# Nanobody substitutions against an Actinomadura YbaK domain protein

The target is a YbaK/aminoacyl-tRNA synthetase-associated domain-containing protein from Actinomadura, or possibly one domain of it.

Target sequence: MKDALTIHRALLERETLHEIVRLPAAIAHADELPRSLGLPAGRCLVTRVYACNDVHRGSRFLVGVIVPAGVRPPAERVRLAVGARLIRPARPDLVNTVTEYAAGLVCPLLLPESMPLLIDEETVGELPVDDVVYTATGEASTALGIRALDLFALSGAKPVDLRNGRMTGDHDPGAGPGPREIGQIAKPRAREQAAGKAAGQAAGSATSGRARLTLPR

Starting nanobody (VHH): QVQLVESGGGSVQPGGSLRLSCVVSGYTFSSLDKGWFRQVPGKGLEWVSGIDGDDGSTYYADSVKGRFTISQDNAKNTVYLQMNSLKPEDTAMYYCAADLWGFGSGFPYEYWGKGTQVTVSS

Predicted starting complex, target first:
């Protein structure tokens, strides 16, 4: 599992100024960073992870979305931004396996190259160019402090309009939909359709060893 | 790695019953979608039944509704398929499968067992 030491070594190799901060109490999720550090939510960044199905390739992949602590982007905006047919919050064990960070404590650095990483355009515009922002390290007892500009540049995150535009009255601070609600939105009739598709799809692919979906990257 | 081991197959007369078991290892069992598939030689795989890893809901193909019951025991990391009122058409190799992605059985399941044979003949 990736941790603060892994991140620290990578940033030293890149000669990037940073700080590994010891938290006063263990956290379970990066959304707790503002309270733990005594900082505004806008100074603490969370990487939310979604599982997606790619409309054009029929493949499955994870996507990361960088937002301020407590903010949940509309799942439909994320889905459209990556061209996915279906989207849901990624299951914790899948996040652990693919990112090698503990779920809820994902750092936007050192993610698999094959994993898209998005950041809301409004969040980019609000980043304090010379100020330090804080994010998770994969472990419960530390946080990464790094200049906002360096985090954005090193993460390779792509700015996308995730919160603005034609959203209808949807600014629910800290009460965004839970994993199941997003999953239901993303796969409303998947179970019934899956019964029919599984019969047709299984015709050509039911063997041990078909598990090469995601890990190479 | 995730491993799945099926058992409980065999030969039975029409109208009989069998109970299949599948022991799953290598992941948190309760988090997985679990399912049963079957294949007649020379035919494609057919989805039979599944359990949703998020809420434990159960689903059945129309051809087995009312006759088959899927269940699980999280303490034993085991998923079961109780098959009642068996017909000759139920003769197939039965596979246990599991998946962590959560998009349902319409997409490839990631992990598969080696199968257990069920034969229904008079």
């Amino acid at each position: 599992m990736k941790d603060a030491l892994t991140i620290h070594r990578a940033l030293l190799e890149r000669e990037t100024l940073h700080e590994i901060v010891r938290l006063p109490a263990a956290i379970a999720h990066a959304d707790e960073l503002p309270r733990s550090l005594g900082l505004p939510a806008g100074r603490c960044l969370v990487t939310r992870v979604y599982a997606c199905n790619d409309v054009h390739r029929g493949s499955r992949f994870l996507v990361g979305v960088i937002v301020p602590a407590g903010v949940r982007p509309p799942a439909e905006r994320v889905r459209l931004a990556v061209g996915a047919r279906l989207i849901r919050p990624a299951r914790p064990d899948l996040v652990n396996t693919v990112t090698e960070y503990a779920a809820g404590l994902v750092c936007p650095l050192l993610l698999p190259e094959s994993m898209p990483l998005l950041i809301d355009e409004e969040t980019v515009g609000e980043l304090p160019v010379d100020d330090v922002v804080y994010t998770a390290t994969g472990e419960a007892s530390t946080a990464l402090g790094i200049r906002a500009l360096d985090l954005f540049a090193l993460s390779g995150a792509k700015p996308v309009d995730l919160r603005n535009g034609r959203m209808t009255g949807d600014h629910d601070p800290g009460a965004g939909p839970g994993p199941r609600e997003i999953g239901q939105i993303a796969k409303p009739r998947a179970r019934e359709q899956a019964a029919g598709k599984a019969a047709g799809q299984a015709a050509g692919s039911a063997t041990s060893g078909r598990a090469r979906l995601t890990l190479p990257r | 790695q995730v491993q799945l081991v099926e058992s409980g197959g065999g030969s039975v007369q029409p109208g009989g019953s069998l109970r299949l078991s599948c022991v799953v290892s290598g992941y948190t069992f309760s988090s997985l979608d679990k399912g049963w598939f079957r294949q007649v030689p020379g035919k494609g795989l057919e989805w039979v039944s599944g359990i949703d890893g998020d809420d434990g809901s159960t689903y059945y193909a129309d051809s087995v509704k009312g006759r088959f019951t899927i269940s699980q025991d999280n303490a034993k990391n085991t998923v079961y398929l109780q098959m009642n009122s068996l017909k000759p058409e139920d003769t197939a190799m039965y596979y246990c499968a599991a998946d962590l992605w959560g998009f349902g059985s319409g997409f490839p399941y990631e992990y598969w067992g080696k199968g257990t044979q069920v034969t229904v003949s008079s």

Numbering is sequential along each chain and follows no antibody scheme. All structures and outcomes here come from computational predictions of the interface, not from measurements.

The site combines nonpolar patches with positively charged arginines. From the binder's CDR3 loop, W101 rests against target A51, R60, F61, L62 and L94, while F103 lies on target strand residues A51, C52, L86, I87 and R88. Binder D33, D52 and D54 form salt bridges with target R91, and binder D99 pairs with target R60. In CDR1, Y27 and T28 meet a target helix at D93.

Each candidate makes substitutions in the reference, the best binder so far, which is initially the starting nanobody.

## G53A, G106E and P108S

What follows from replacing two glycines and a proline?

Prediction: The combination is harmless, and the reference stays. Binder positions 53 and 106 only graze the target before and after. S108 lacks proline's backbone hydrogen bond to target R60, but the shifted pose adds packing on target D93 and N53, which may compensate.

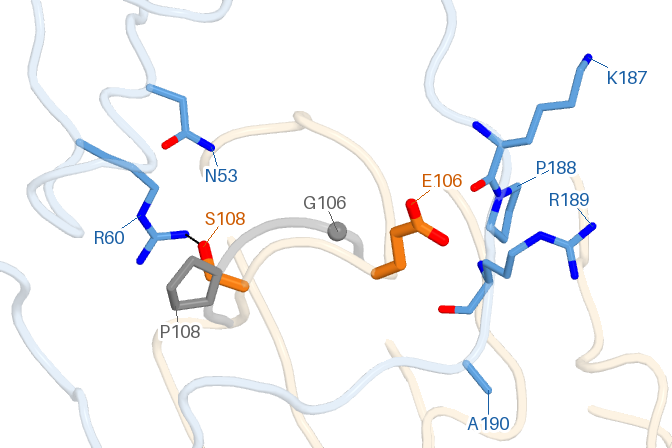
G106E and P108S near target R60, R189 and A190, with the old binder laid onto the new pose; old side chains are gray, new ones orange and target residues blue. The close-ups each come from a single predicted structure, whose polar contacts are dashed; the text goes by what most predictions agree on, which may be fewer bonds.

## F103Y

How does a hydroxyl on binder F103 affect the design?

Prediction: It is very harmful. Phenylalanine lies against target A51, C52 and L86 to R88, whereas the tyrosine variant cannot be placed reliably. This largely nonpolar patch may offer the hydroxyl neither room nor a partner.

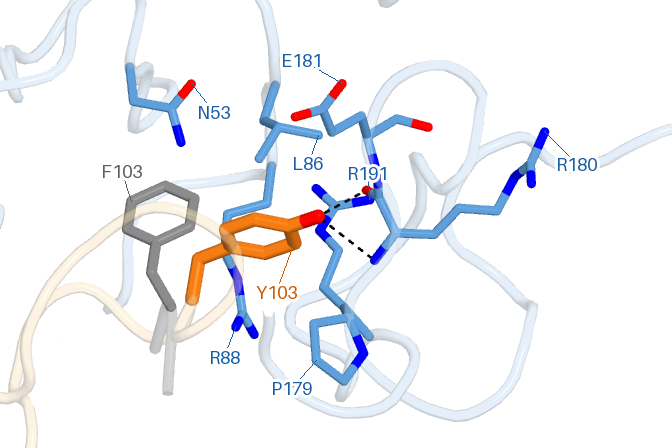
F103Y with target N53, L86 and R88.

## Y59E, W101Y and F107Q

What if three aromatic residues change together?

Prediction: This is a far poorer predicted binder, with no dependable pose. Binder Y59 has no stable contact to lose, but W101 covers the patch around target L62, and F107 touches target N53 and L86. Lost packing is plausible, though no single substitution can be blamed.

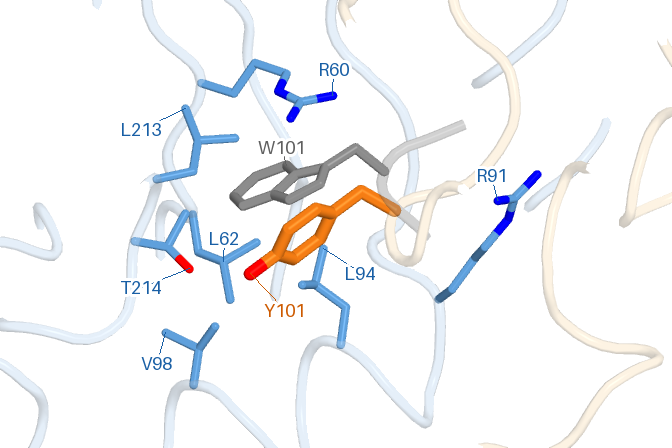
W101Y laid onto the earlier pose, near target R60, L62 and L94.

## S105T and F107Y

What do an extra methyl and hydroxyl do in CDR3?

Prediction: They are harmless, leaving the reference in place. Binder position 105 loses its faint contacts, and Y107 keeps target N53 but leaves L86. The pose shifts, letting binder F103 reach target N53 too.

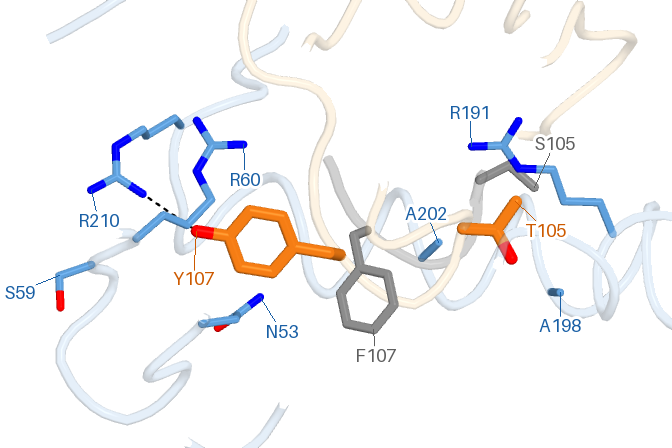
F107Y and S105T with target N53, R60 and A198.

## G53D, L100F and W101G

How does the binder fare with an added acid, a new ring and no side chain at 101?

Prediction: The set is strongly harmful, and no reliable complex emerges. Glycine cannot supply tryptophan's broad packing, a likely cause. Phenylalanine could also crowd target D93 and L94, where leucine sits in the reference.

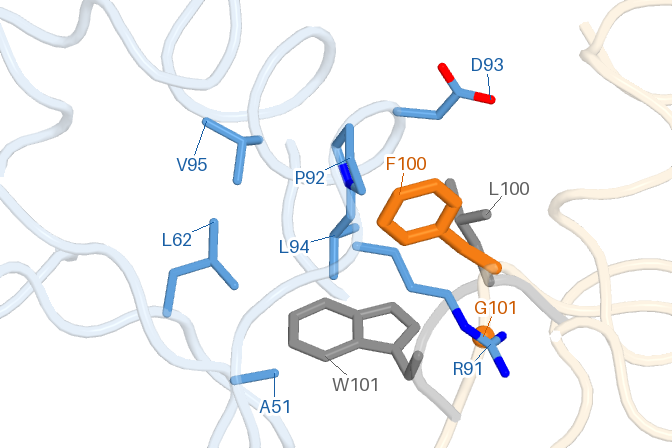
W101G and L100F laid onto the earlier pose, near target L62, D93 and L94.

## D33Y, L100Q and S105N

What happens when a CDR1 acid becomes aromatic and CDR3 takes two amides?

Prediction: The candidate is a much poorer predicted binder, and its placement is uncertain. D33Y removes a charge paired with target R91, while L100Q makes a side chain beside target L94 polar. Either may matter more than changing binder S105, which only brushes the target.

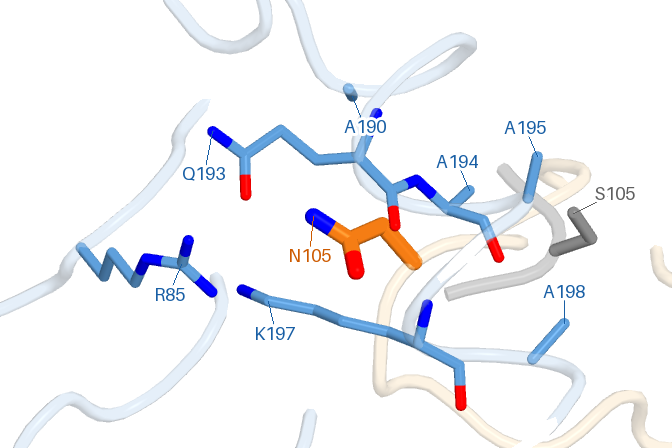
S105N laid onto the earlier pose, near target A194, A195 and A198.

## F107E

What comes of exchanging this CDR3 ring for an acid?

Prediction: The exchange is harmless but is not carried forward. Phenylalanine packs against target N53 and L86; glutamate keeps L86, hydrogen bonds to N53 and forms a salt bridge with target R85. Binder T28 loses its hydrogen bond as the pose shifts, so gains and losses may cancel.

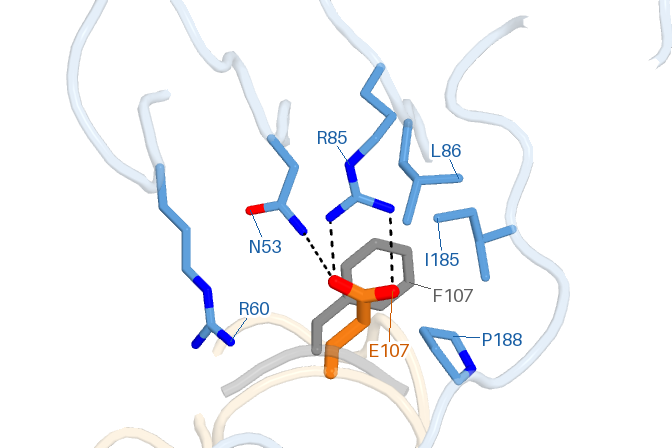
F107E near target N53, R85 and L86, with the old binder laid onto the new pose.

## D99Q and L100M

What if CDR3 takes a neutral amide and a flexible methionine?

Prediction: The pair is very harmful, leaving no trustworthy pose. In the reference, both backbones bond to target R91, and binder D99 pairs with target R60. Removing that charge may be responsible, although methionine's effect cannot be separated.

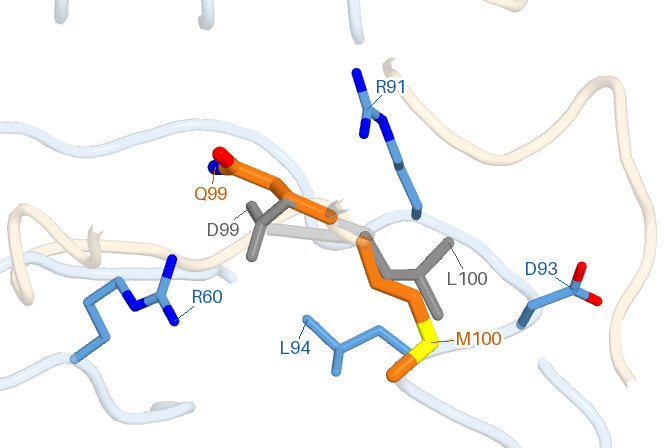
D99Q and L100M laid onto the earlier pose, near target R60, R91 and L94.

## T28I

How does a nonpolar side chain fare at this CDR1 position?

Prediction: It is helpful, and this candidate becomes the reference. Threonine's hydrogen bond to target D93 gives way to isoleucine packing. In the shifted pose, binder S31 also packs against D93, while binder Y27 loses its bond to target T97. A closer fit to the helix may outweigh the lost bonds.

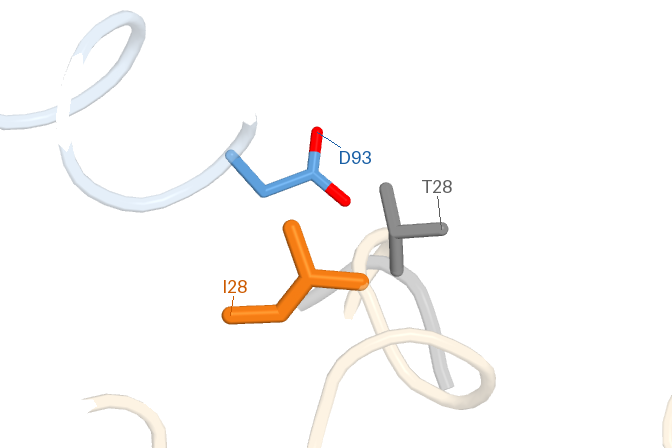
T28I beside target D93, with the old binder laid onto the new pose.

## P108S

What does replacing the CDR3 proline do on its own?

Prediction: It is harmful. Serine keeps the backbone bond to target R60 and adds another hydrogen bond there, but proline's packing on target A199 disappears and the binder sits differently. An extra hydrogen bond need not improve the whole interface.

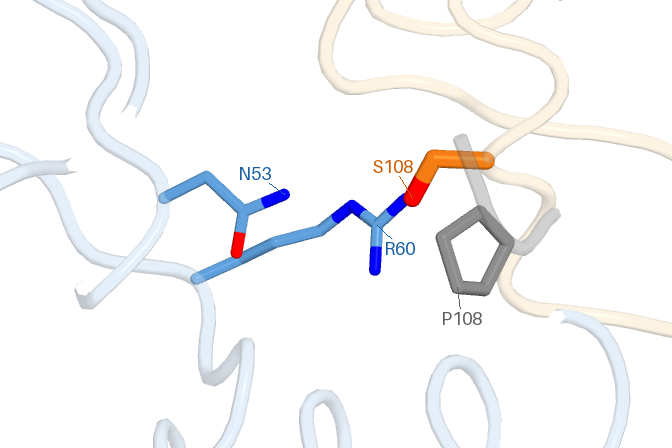
P108S near target N53 and R60, with the old binder laid onto the new pose.

## G53A, S105T and F107Y

How do these small additions behave alongside I28?

Prediction: They make a poorer predicted binder. Y107 retains packing on target N53, R85 and L86 and adds a hydrogen bond to R85, while A53 and T105 make only glancing contact. The cost may lie elsewhere: although binder Y27 regains its bond, S31 and D99 lose backbone bonds to target R91, and binder I28 leaves target D93.

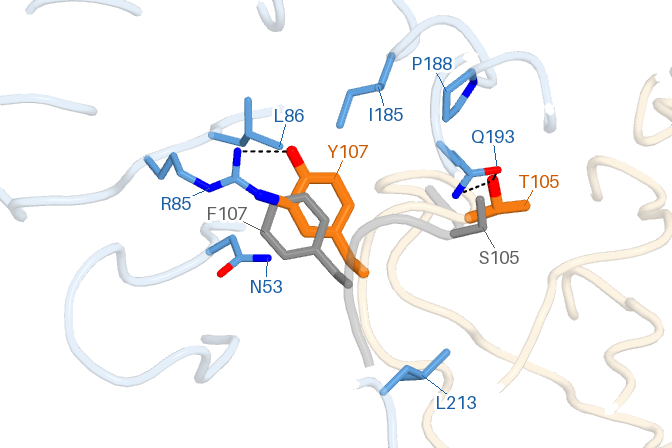
F107Y and S105T with target N53, R85, L86 and P188.

## L100P and S105Y

What do a proline and a tyrosine bring to CDR3?

Prediction: Together they are helpful, and both join I28 in the reference. P100 keeps leucine's backbone bond to target R91 and packing on L94, but leaves D93. Unlike serine, Y105 settles against target P188, R189, E192 and Q193. Binder E110 also gains a salt bridge to target R60, and binder Y27 bonds to the backbone of target L94. Added surface and a stiffer loop could both contribute.

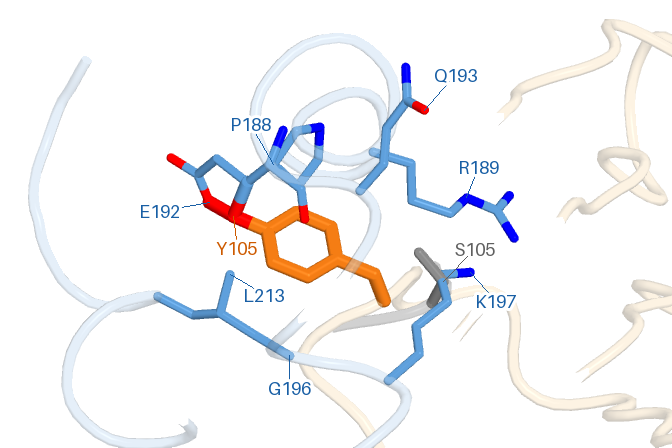
S105Y with target P188, R189, E192 and Q193.

## I28T

What if position 28 returns to threonine?

Prediction: The reversal is harmless, and the reference keeps I28. Both side chains pack against target D93 here, suggesting that isoleucine's earlier advantage depends on the surrounding design.

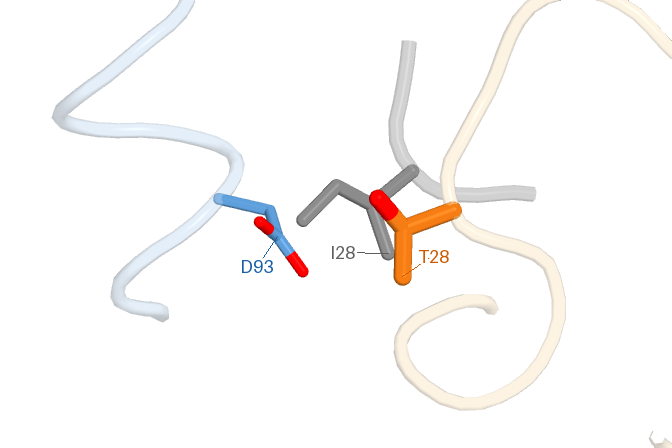
I28T beside target D93.

## F107Y

How does tyrosine at 107 fare alone?

Prediction: It makes little difference, so F107 stays. The ring trades target N53 and R60 for V55, L86 and A186, apparently a comparable resting place.

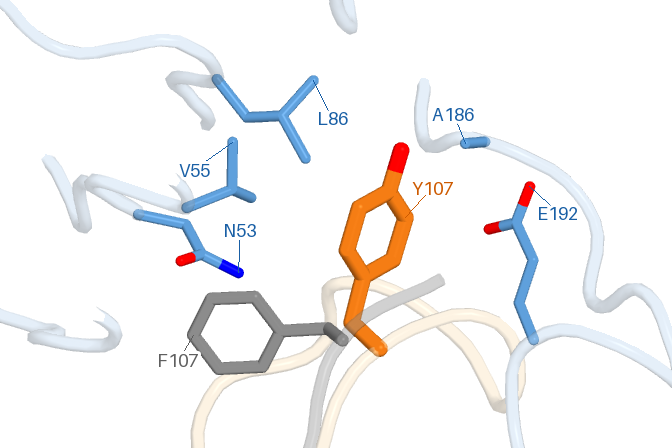
F107Y near target V55, L86 and A186, with the old binder laid onto the new pose.

## D99E

What happens when this acid grows by one carbon?

Prediction: The substitution is very harmful. The salt bridge to target R60 survives, but target R91 loses its backbone bonds from binder positions 99 and 100 and its salt bridge with binder D52. The longer side chain seems to preserve one pairing by displacing its neighbours.

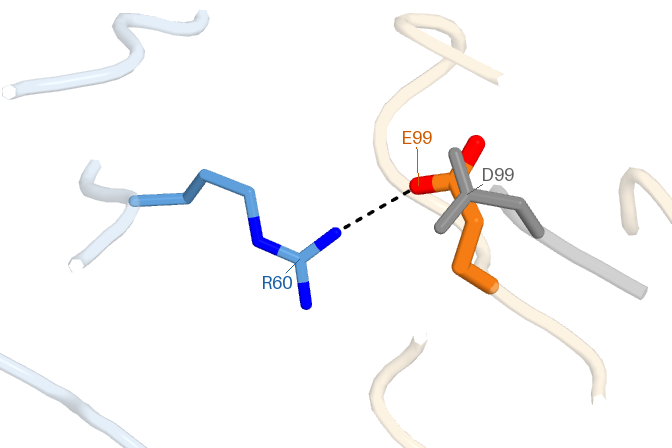
D99E beside target R60.

## G104I, G106E and P108S

What results from replacing two glycines and a proline, all within CDR3?

Prediction: This is a better predicted binder, and all three substitutions enter the reference. Where glycine has no lasting contact, E106 forms a salt bridge with target R85 and packs against L86. Binder I104 makes no stable contact, S108 keeps the backbone bond to target R60, and binder F107 leaves target N53. The new salt bridge is a plausible contributor, but G106E and P108S bring no gain in the first candidate, so context appears to matter.

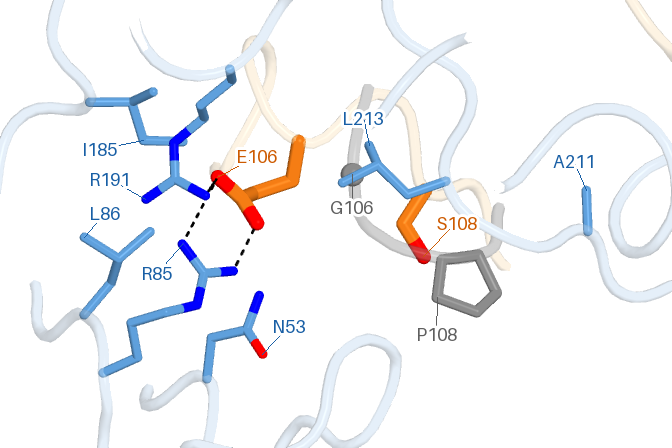
G106E and P108S with target N53, R85 and L86.

## Y109D

What does an acid do in place of this CDR3 tyrosine?

Prediction: It is strongly harmful. Tyrosine only skims target R60, and aspartate finds no steady partner. Binder E106 and S108 gain contacts as the pose shifts, but D99 loses its salt bridge to target R60, and binder Y27 loses target D93 and L94. The tyrosine may support the loop's shape.

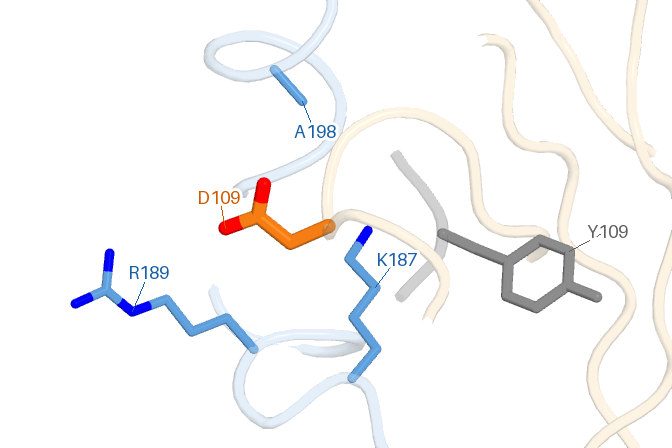
Y109D with target K187, R189 and A198, the old binder laid onto the new pose.

## S31M and E106A

What if two polar side chains become nonpolar?

Prediction: The result is a far poorer predicted binder. M31 keeps its backbone bond and packing but lacks serine's hydrogen bond to target D93, while A106 gives up the salt bridge to target R85. Binder I28 and D99 also lose contacts, although Y27 finds a new hydrogen bond partner. Either substitution could drive the decline.

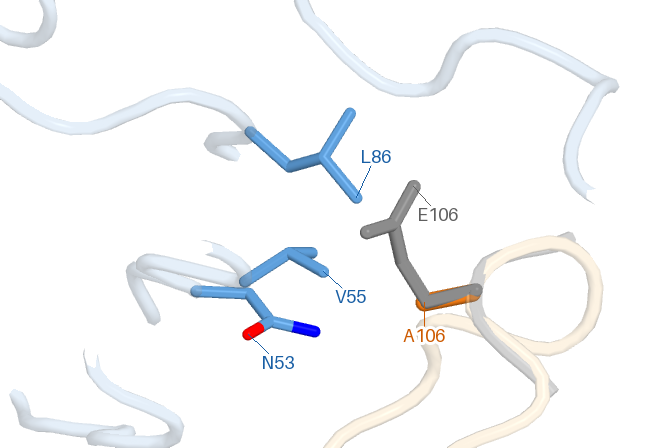
E106A near target N53, V55 and L86, with the old binder laid onto the new pose.

## The final design

The best design carries T28I, L100P, G104I, S105Y, G106E and P108S. It is a far better predicted binder than the start, with a confidently modelled interface.

Final sequence: QVQLVESGGGSVQPGGSLRLSCVVSGYIFSSLDKGWFRQVPGKGLEWVSGIDGDDGSTYYADSVKGRFTISQDNAKNTVYLQMNSLKPEDTAMYYCAADPWGFIYEFSYEYWGKGTQVTVSS

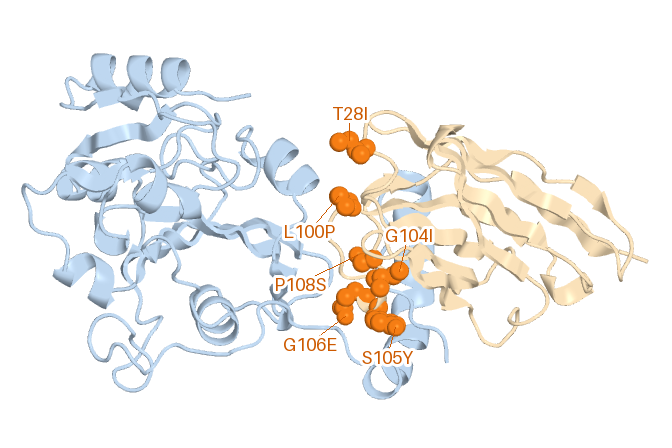
The final complex, with the target pale blue, the binder pale orange and side chains that differ from the start as orange spheres.

## What this target wants

The predictions favor an aromatic core, with binder W101 against target L62 and L94 and binder F103 along the target strands. Around it, they favor acids facing arginines: binder D33, D52 and D54 at target R91, binder D99 and E110 at target R60, and binder E106 at target R85.

Binder Y27, I28 and S31 cover target D93, with threonine also acceptable at 28 in a later design. P100 and Y105 are favored as a pair, touching target L94 and P188 respectively. Binder position 107 is more permissive, accepting tyrosine or glutamate as single substitutions.

The predictions argue against adding a hydroxyl to binder F103, lengthening D99 or putting aspartate at 109, despite that position's slight contact. Combinations that replace W101 or remove the acids at 33, 99 or 106 also fare badly. New contacts are best sought without disturbing the backbone bonds to target R91.